# An antibody Fv against Entamoeba ubiquitin-related modifier 1 homolog

A surface rich in glycine offers an antibody few side chains to grip, and its exposed backbone is costly to bury unless hydrogen bonds to water are replaced. The site considered here, on the ubiquitin-related modifier 1 homolog of Entamoeba, mixes such stretches with charged and hydrophobic residues, so a binder must match both shape and polarity.

Target sequence: MVVKIELSGGLEYDAKTTHFEIEIGNIKTMRDVIHKIKEIQTGLAPIFTEESVIPGIIVLINDADWELVGMLDSEVHDGDVISLISSIHGG

Starting Fv: VH: QVQLLQGGAGLLKPSETLSLTCAVYGGSFIHNHLSWIRQPPGKGLEWIGEILSTGTINYNPSLESRISISVDTSKNQVFLRVRFVTAADTAVYFCSGFFFEEGPHDARNIWGQGTMVTVSS VL: DIVMTQSPLSLPVTPGEPASISCRSSQSRLDSNGDKFLVWYLQKPGQAPHLLIYLVSKRASGVPGRFSGSGSGTDFTLKISRVEVEDVGVYYCMQELPGTNTFGQGTKLEIK

The two are predicted to dock like this:
């Protein structure tokens, strides 16, 4: 299973890339995705809290806000696109 | 609009500690990326270190044992310290940052004017 | 340790002619996430540097369309389709990787 991570709003500078792919294996929730993101992109780790993200970070799963699909407990599938967007700067 | 104002001492003796400040006006570095860069007279640019929008701090490995970057979020200021300076640390020191003015797609790179630091012999 | 090598180091150009500046990374292999963050700066005489290109090929706000960036892997290029007198200065590439950034030596562009 491969999930695509897309970054914008300044996060791409912290990660030194605009996108990357991760492999999830048997574990299929956003919690598992975030665990892998923290392993691969240590510069992004601080945006994630125990239950969510810090204020001003938007998390989309296939263009839908993750709050609509269960946040950390959201199911992820092969080929899903996860967007991490910082909206803090514009207001 | 965002502006970076640099401050700190410009003349040092060998073995002293260089201390520089970079104050952010018209924005906040907490959610933006800020770097320190230096340029010895007549030479190229050298990256010193950075603070990421997430708060992570990274240093140039060749300088890491002697440098520290810190922040005062209440004053919106970033600091650079370089310990045990020598003549090799003589340079113009810049702070530079990425700031977003009108949304997540509109990044702007802003540089301070630079601070000339001279280490005497 | 990563070394970024720019070529040429000095580039005299006639106004209206194209210019090309090369930047090569000493890191022979980048991970799949690391090779996309190359930046180009211009330092005009007596000024602080300013951003031209980021993410290899994306022009910064206010940068004229005659500037373009390209490249992948270890080899990157900045092109100016038609040089203008205001383009004189020193051009620097910088590769950004997790935990470290490295400038090239600079390329001085000057008018013949």
């Amino acid at each position: 299973m491969v999930v695509k991570i897309e970054l914008s709003g300044g996060l791409e500078y912290d990660a030194k890339t605009t996108h990357f792919e991760i492999e999830i294996g048997n574990i299929k929730t956003m919690r598992d995705v975030i665990h892998k993101i923290k392993e691969i992109q240590t510069g992004l780790a601080p945006i994630f809290t125990e239950e969510s993200v810090i204020p001003g970070i938007i998390v989309l799963i296939n263009d839908a806000d993750w709050e609509l699909v269960g946040m950390l407990d959201s199911e992820v599938h092969d080929g899903d696109v996860i967007s991490l967007i910082s909206s803090i700067h514009g207001g | 609009q965002v502006q970076l104002l640099q401050g700190g001492a410009g003349l040092l003796k060998p073995s002293e500690t260089l201390s520089l400040t970079c104050a952010v006006y018209g924005g906040s570095f907490i959610h933006n990326h800020l770097s320190w860069i230096r340029q010895p007279p007549g030479k190229g640019l050298e990256w010193i270190g950075e603070i990421l929008s997430t708060g992570t701090i990274n240093y140039n490995p060749s300088l890491e044992s002697r440098i520290s970057i810190s922040v005062d979020t209440s004053k919106n200021q970033v600091f650079l310290r370089v310990r045990f300076v020598t003549a090799a640390d003589t340079a113009v020191y810049f702070c530079s940052g990425f700031f977003f003015e009108e949304g997540p797609h509109d990044a702007r790179n802003i540089w301070g004017q630079g601070t000339m630091v001279t280490v005497s012999s | 340790d990563i070394v970024m090598t720019q070529s040429p180091l000095s580039l005299p150009v006639t106004p209206g002619e194209p210019a090309s500046i090369s930047c090569r990374s000493s890191q022979s292999r980048l991970d799949s996430n690391g090779d996309k963050f190359l930046v180009w700066y211009l330092q005009k005489p007596g000024q602080a540097p300013h951003l031209l290109i980021y993410l290899v090929s994306k022009r910064a706000s206010g940068v004229p369309g005659r500037f373009s960036g390209s490249g992948s892997g270890t080899d990157f290029t900045l092109k100016i389709s038609r040089v203008e007198v205001e383009d004189v200065g020193v051009y620097y590439c910088m590769q950004e990787l997790p935990g470290t950034n490295t400038f090239g030596q600079g390329t001085k562009l000057e008018i013949k």

All structures and effects on binding described here come from computation, and none from experiment. Residues are numbered sequentially along each chain. Each mutant is built on and compared with the reference, the best design so far, which is initially the starting Fv.

## The heavy-chain loops

Predicted affinity for the heavy-chain F98Q mutant stays about the same. The change replaces an aromatic ring in CDR-H3 with a polar amide. Neither the starting Fv nor this mutant can be placed reliably on the target, so their contacts cannot be compared. The reference is unchanged.

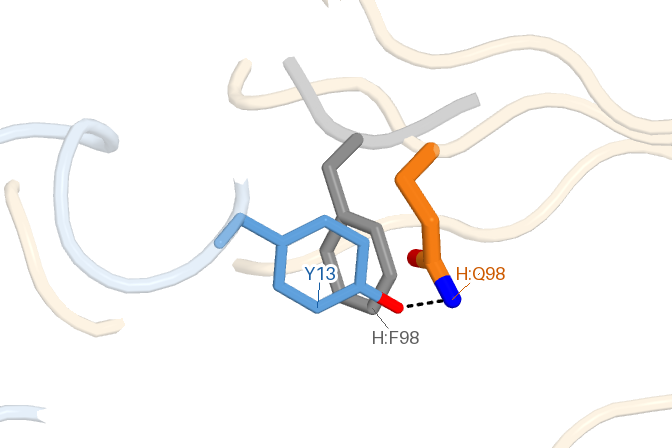
Heavy-chain F98Q near target Tyr13, with the old side chain in gray, the new one in orange and the target residue in blue. Only one of the repeated predictions is pictured each time, with dashes for its possible hydrogen bonds; only those that persist from model to model count as bonds in the text.

Once heavy-chain L52P + light-chain N33K is made, the modelled interaction with the target is undermined. Proline restricts the CDR-H2 backbone, while lysine adds positive charge to CDR-L1. With the binding geometry unresolved, the loss cannot be assigned to either.

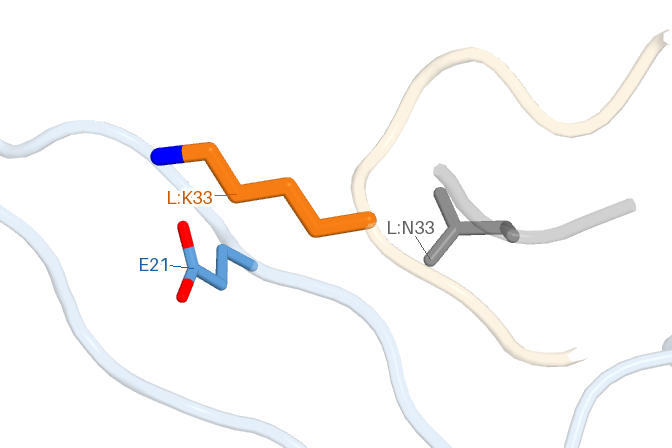
Light-chain N33K near target Glu21, with the old binder superposed on the new pose.

Heavy-chain T54S + F100G weakens predicted affinity for the target. Both changes remove nonpolar surface, a methyl group in CDR-H2 and an entire side chain in CDR-H3, but there is no dependable pose to show whether that is the cause.

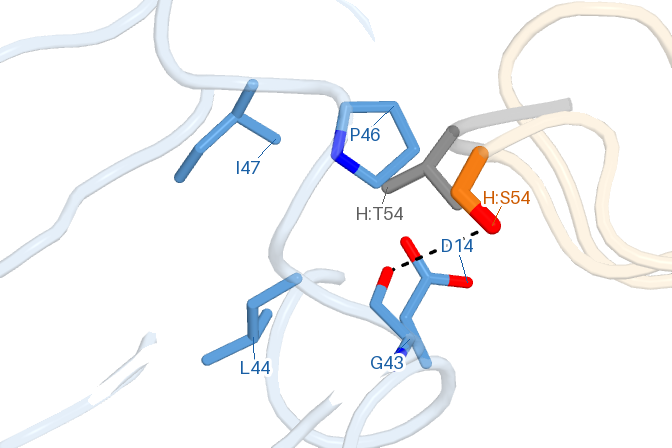
Heavy-chain T54S with target Asp14, Gly43, Leu44, Pro46 and Ile47.

Computed binding after heavy-chain S53P + P104R is, tentatively, reduced. CDR-H2 gains a proline and CDR-H3 exchanges one for a flexible, charged residue. Either could reshape its loop, although the placement of the Fv remains too uncertain to tell.

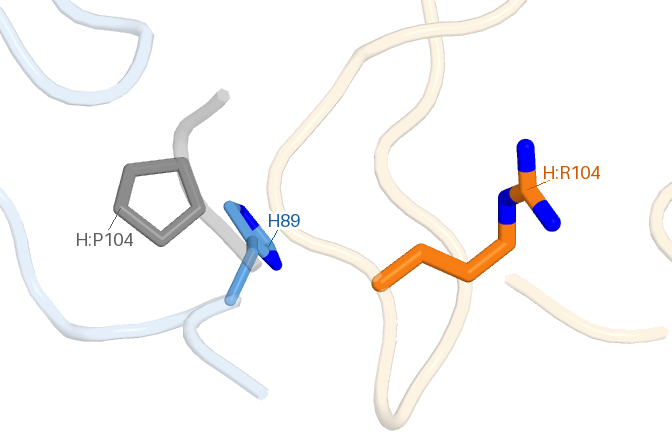
Heavy-chain P104R near target His89, with the old binder superposed on the new pose.

Heavy-chain E50A gives a worse predicted binder. This single change removes a carboxylate and most of the side chain at the start of CDR-H2. Again, no contacts can be assigned with confidence.

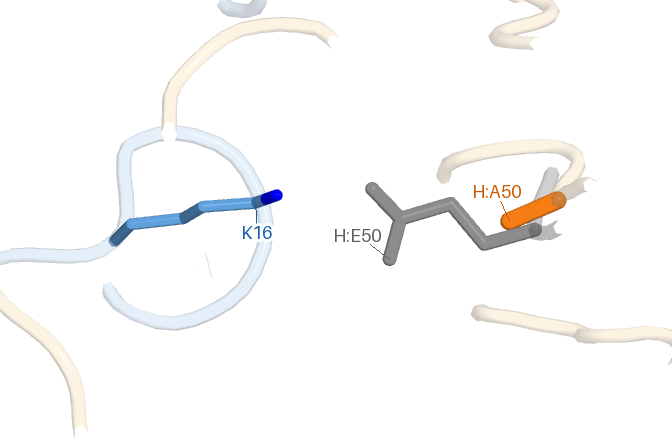
Heavy-chain E50A near target Lys16.

Relative to the reference, heavy-chain E50Q is expected to bind worse. Glutamine keeps the approximate size of glutamate but lacks its charge. The pose is still unsettled, yet the losses with both alanine and glutamine suggest that the negative charge itself is useful. The starting Fv remains the reference.

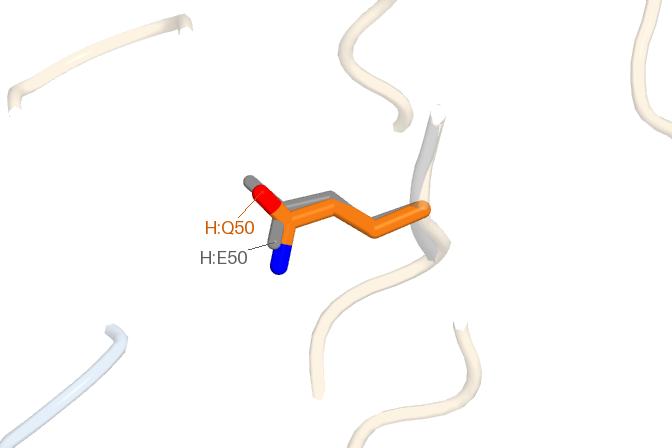
Heavy-chain E50Q, with the old binder superposed on the new pose and no target residue near enough to draw.

Predicted affinity for the heavy-chain T56V mutant goes up greatly. The Fv now takes a defined pose, in which Val56 of CDR-H2 rests against Gly43 and Pro46 in a helical part of the target. Valine has nearly the shape of threonine, with a methyl in place of the hydroxyl. Since neither glycine nor proline offers a side-chain hydrogen bond, a wholly nonpolar residue plausibly covers this patch at a lower cost in desolvation. This mutant becomes the reference.

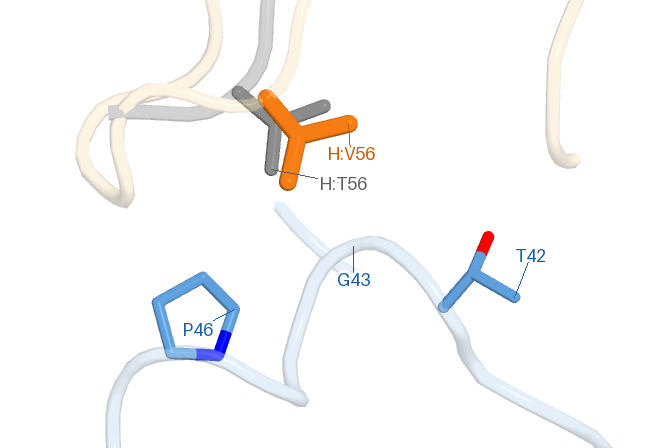
Heavy-chain T56V with target Thr42, Gly43 and Pro46.

## CDR-H2 and the first loop of each chain

Once heavy-chain H31W + T54R is made, the predicted interaction is weakened. In CDR-H1, His31 lies against target Ile88 and makes a backbone hydrogen bond to target His89, whereas tryptophan finds no lasting contact. Heavy-chain Thr54 touches target Pro46 and hydrogen-bonds to the backbone of target Gly43. Arginine gives up that bond but keeps Pro46, reaches target Ile47 and Ser86, and forms a salt bridge with target Asp14.

Elsewhere, heavy-chain Leu52 leaves target Gly43, heavy-chain Ser53 loses its backbone bond to target Asp14, and heavy-chain Phe100 leaves target Gly10. The larger residues appear to disturb more than the new salt bridge repays.

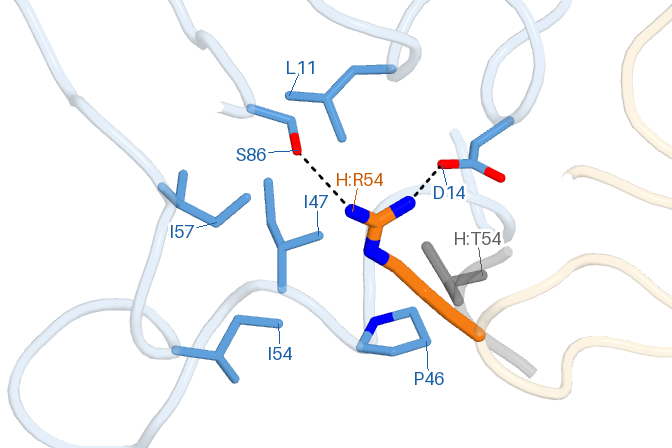
Heavy-chain T54R among target residues including Asp14, Pro46, Ile47 and Ser86.

Heavy-chain T54S + F98I lowers computed affinity. Serine retains the contacts of threonine with target Gly43 and Pro46 and adds a backbone hydrogen bond to target Asp14. Isoleucine, like the phenylalanine before it, lies against target Tyr13. The contacts therefore do not explain the loss, although both new side chains are smaller and may fill their spaces less well.

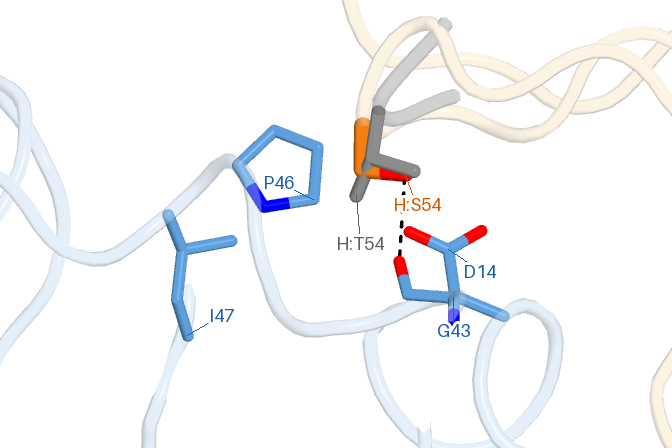
Heavy-chain T54S with target Asp14, Gly43, Pro46 and Ile47.

Modelled binding after heavy-chain V56L + light-chain N33Y appears reduced. Leucine covers target Gly43 and Pro46 as valine does, finding no new partner with its extra length. Light-chain Asn33 sits against target Phe20 and Glu21, whereas tyrosine only grazes target Thr17, His19 and Phe20. Heavy-chain Pro104 gains a main-chain hydrogen bond with target Gly9 and contact with target Ile85, evidently without compensating. Either enlarged side chain could be a poor fit.

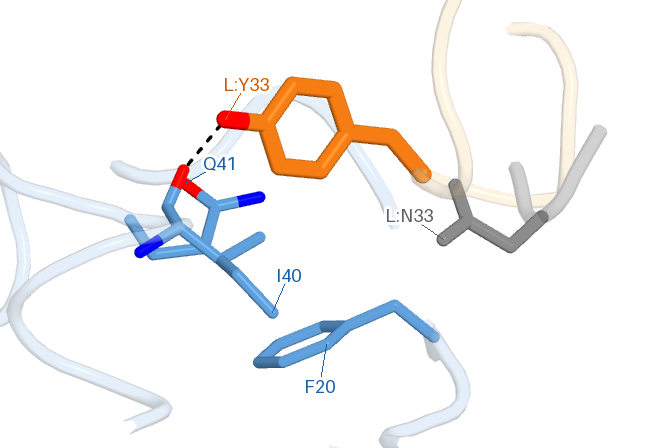
Light-chain N33Y with target Phe20, Ile40 and Gln41, the old binder overlaid on the new pose.

Heavy-chain N32Y + L52Q is predicted to be a worse binder. Asn32 of CDR-H1 merely brushes target His89, and tyrosine makes no persistent contact. Leu52 of CDR-H2 spans target Asp14 and Gly43, while glutamine keeps only Asp14. Reduced nonpolar cover over the glycine is a reasonable explanation, though the two changes are not separated.

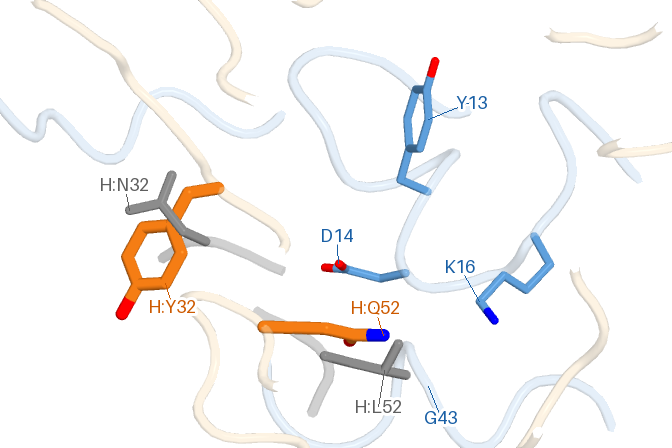
Heavy-chain N32Y + L52Q with target Tyr13, Asp14, Lys16 and Gly43.

Relative to the reference, heavy-chain V56A + light-chain N33D is expected to bind better. Alanine still meets target Gly43 and Pro46. In CDR-L1, the contacts of asparagine with target Phe20 and Glu21 give way to an aspartate that touches and hydrogen-bonds to His19 on a target strand, a natural partner for a carboxylate.

The pose also shifts. Heavy-chain Thr54 reaches target Ile47, heavy-chain Pro104 makes a backbone hydrogen bond to target Tyr13, and heavy-chain Ser53 trades a hydrogen bond to target Asp14 for contact with target His89. Heavy-chain Phe98 and Phe100 leave target Tyr13 and Gly10, respectively. The smaller alanine may let CDR-H2 settle differently while aspartate secures the light chain, but neither can be credited alone. Both changes enter the reference.

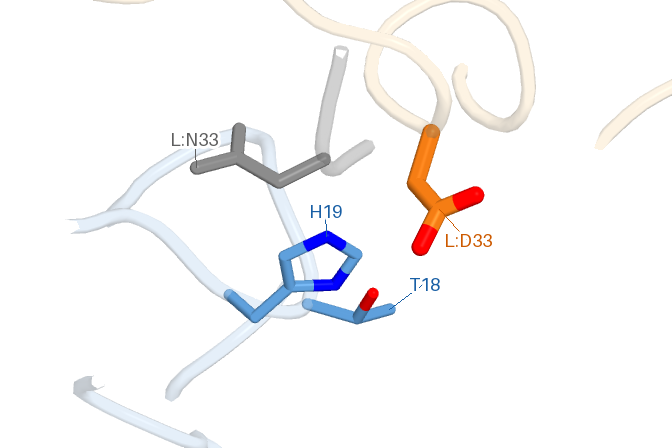
Light-chain N33D with target Thr18 and His19, the old binder overlaid on the new pose.

## The third loops and their neighbours

Predicted affinity for the heavy-chain E101S + E102K mutant is essentially unchanged. Glu101 of CDR-H3 shares a main-chain hydrogen bond with target Gly91, whereas serine only skims target Gly90 and Gly91. Heavy-chain residue 102 has no stable partner with either charge, and heavy-chain Phe100 gains contact with target His89. Neither carboxylate seems essential, and the reference stays as it is.

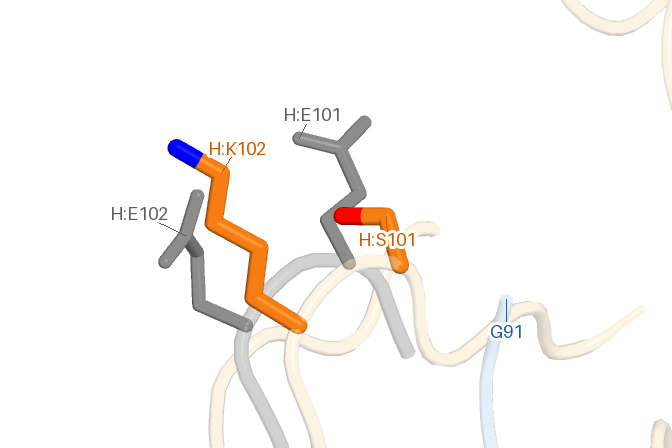
Heavy-chain E101S + E102K near target Gly91.

Once light-chain E96M is made, the computed interaction is undermined. Both glutamate and methionine at this CDR-L3 position lie against target Lys16, but only glutamate complements its charge, which may account for the loss. The effects also spread: heavy-chain Phe100 and Pro104 lose their backbone hydrogen bonds to target Gly91 and Tyr13, and heavy-chain Ser53 leaves target His89. New hydrogen bonds from heavy-chain Ser53 to target Asp14 and from light-chain Asp33 to target Thr17 do not make up the difference.

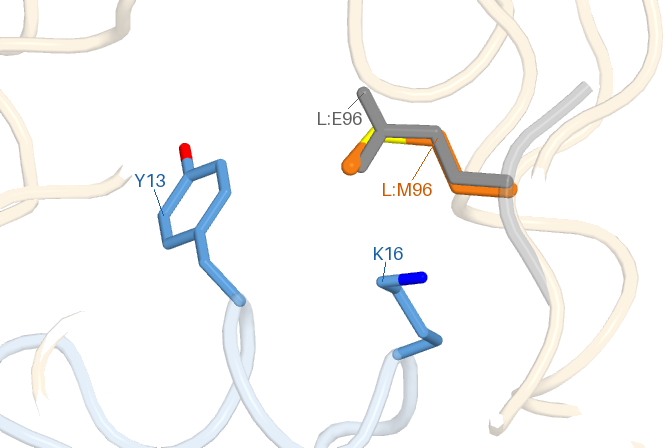
Light-chain E96M with target Tyr13 and Lys16.

Heavy-chain E102K + A107P improves predicted affinity for the target. Neither CDR-H3 position engages the target steadily beforehand, and afterwards only Pro107 lightly touches target Tyr13. The main differences lie elsewhere. Heavy-chain His33 now rests on target Tyr13 and hydrogen-bonds to target Asp14, while heavy-chain Phe100 exchanges its main-chain bond with target Gly91 for contact with target His89.

Proline may stiffen the loop in a shape that helps its neighbours. The earlier neutral mutant containing E102K is consistent with this, but A107P is not tested alone. Both changes are carried forward.

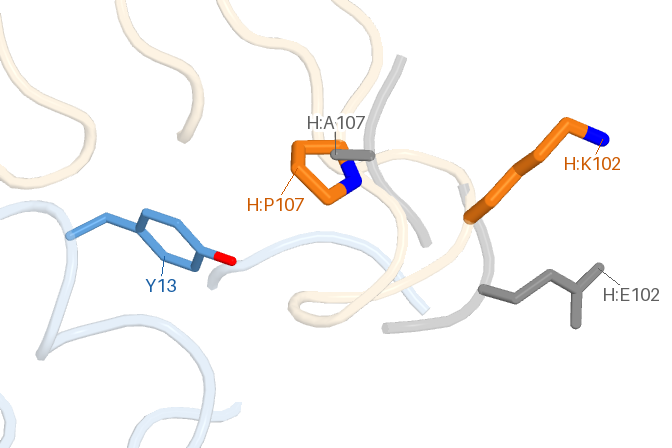
Heavy-chain E102K + A107P near target Tyr13.

Modelled binding after heavy-chain T54S + E101S is greatly reduced. Heavy-chain residue 101 only brushes target Gly90 and Gly91 in either form. Heavy-chain Ser54 keeps the hydrogen bonds to target Asp14 and Gly43 and the contact with target Pro46, but no longer packs against Asp14 or target Ile47. Heavy-chain Leu52 also leaves target Gly43, although heavy-chain Ser53 gains a hydrogen bond to target Asp14. The missing threonine methyl is the likelier cause, since E101S is tolerated in an earlier pairing.

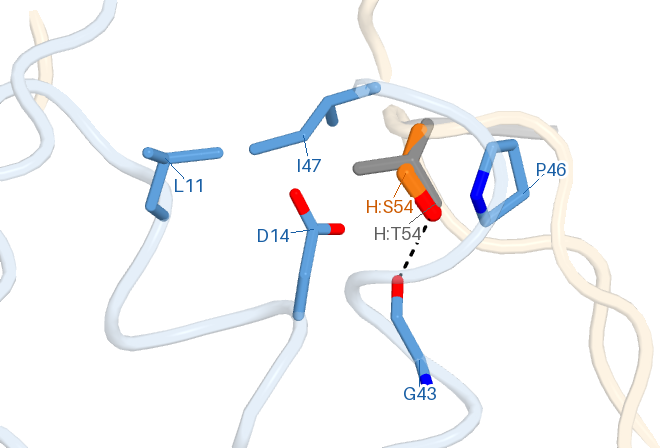
Heavy-chain T54S with target Leu11, Asp14, Gly43, Pro46 and Ile47.

Heavy-chain P104G + light-chain L30V yields a worse predicted binder. Pro104 of CDR-H3 lies on target Gly9 and makes a backbone hydrogen bond to target Tyr13, and glycine retains neither interaction. Light-chain residue 30 has no regular target contact before or after. Heavy-chain Thr54 loses its backbone bond to target Asp14 as heavy-chain Ser53 gains a bond to that residue, and heavy-chain Phe100 leaves target His89. Removing the proline ring probably costs both packing and rigidity, though an indirect light-chain effect is possible.

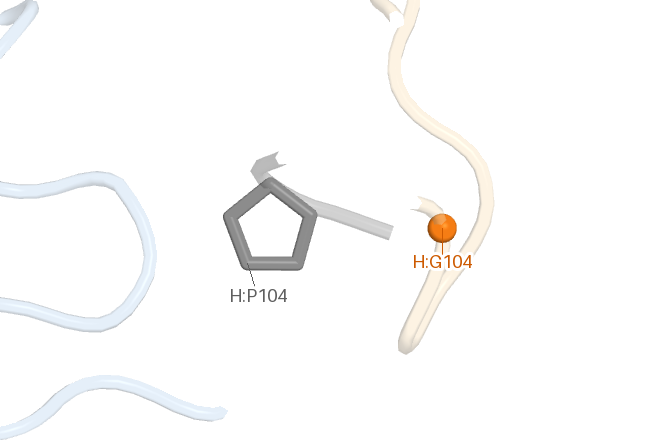
Heavy-chain P104G, with the old binder overlaid on the new pose and no target residue close enough to show.

Relative to the reference, heavy-chain T54S + N109F is expected to bind far worse. Serine again preserves the hydrogen bonds but gives up packing against target Asp14 and Ile47. Residue 109 of CDR-H3 holds no target contact in either form. Heavy-chain Phe98 and Phe100 regain target Tyr13 and Gly10, but heavy-chain His33 loses its contact with Tyr13 and its hydrogen bond to target Asp14, and heavy-chain Ser53 leaves target His89. The recurring losses with T54S suggest that the methyl matters, although it is always removed alongside another change.

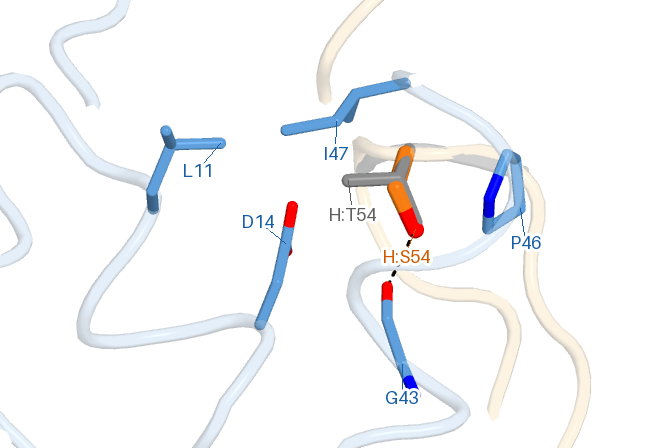
Heavy-chain T54S amid target Leu11, Asp14, Gly43, Pro46 and Ile47.

## The assembled interface

The best design overall carries heavy-chain T56A + E102K + A107P and light-chain N33D, with heavy-chain position 56 reaching alanine by way of valine. It is predicted to bind far better than the starting Fv, and its interface is modelled with moderate confidence.

Final Fv: VH: QVQLLQGGAGLLKPSETLSLTCAVYGGSFIHNHLSWIRQPPGKGLEWIGEILSTGAINYNPSLESRISISVDTSKNQVFLRVRFVTAADTAVYFCSGFFFEKGPHDPRNIWGQGTMVTVSS VL: DIVMTQSPLSLPVTPGEPASISCRSSQSRLDSDGDKFLVWYLQKPGQAPHLLIYLVSKRASGVPGRFSGSGSGTDFTLKISRVEVEDVGVYYCMQELPGTNTFGQGTKLEIK

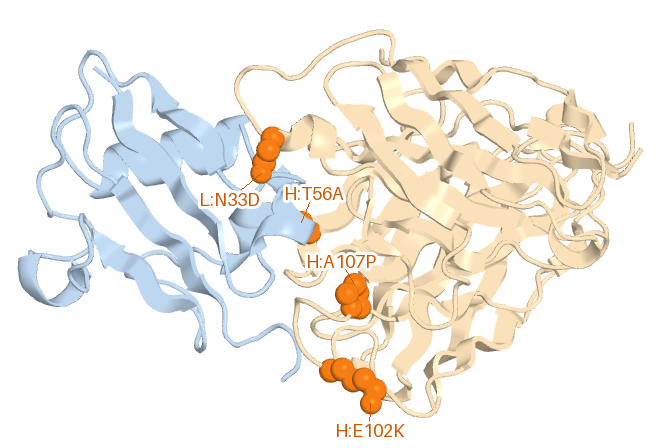
The final complex, with the target in pale blue, the binder in pale orange and side chains that differ from the start as orange spheres.

The predictions favor a compact CDR-H2 over target Asp14, Gly43, Pro46 and Ile47. Heavy-chain position 56 does best with a small nonpolar side chain, valine or alanine. Heavy-chain Thr54 combines hydrogen bonding with packing, heavy-chain Leu52 adds nonpolar cover, and heavy-chain Ser53 and His33 hydrogen-bond to target Asp14.

Around target Lys16, they favor acidic residues: heavy-chain Glu50 forms a salt bridge with it, and light-chain Glu96 lies alongside. Light-chain Leu97, Pro98 and Asn101 also surround this lysine, as does light-chain Phe37, whose ring extends to target Glu12, Tyr13 and Thr17. A short hydrogen-bond acceptor appears to suit light-chain position 33, where aspartate ends up bonded to target Thr18 and touching target Thr17 and His19.

Rings cover the remainder, with heavy-chain His31 on target Ile88, heavy-chain Phe100 on target Tyr13 and His89, and heavy-chain Pro104 on target Gly9. Heavy-chain Pro107 may support this arrangement indirectly.

Single changes argue most directly against neutralizing either glutamate beside target Lys16. On the less direct evidence of paired changes, the predictions also disfavor serine or arginine at heavy-chain 54, replacement of heavy-chain Leu52 or Pro104, and bulkier residues at heavy-chain 56 or light-chain 33.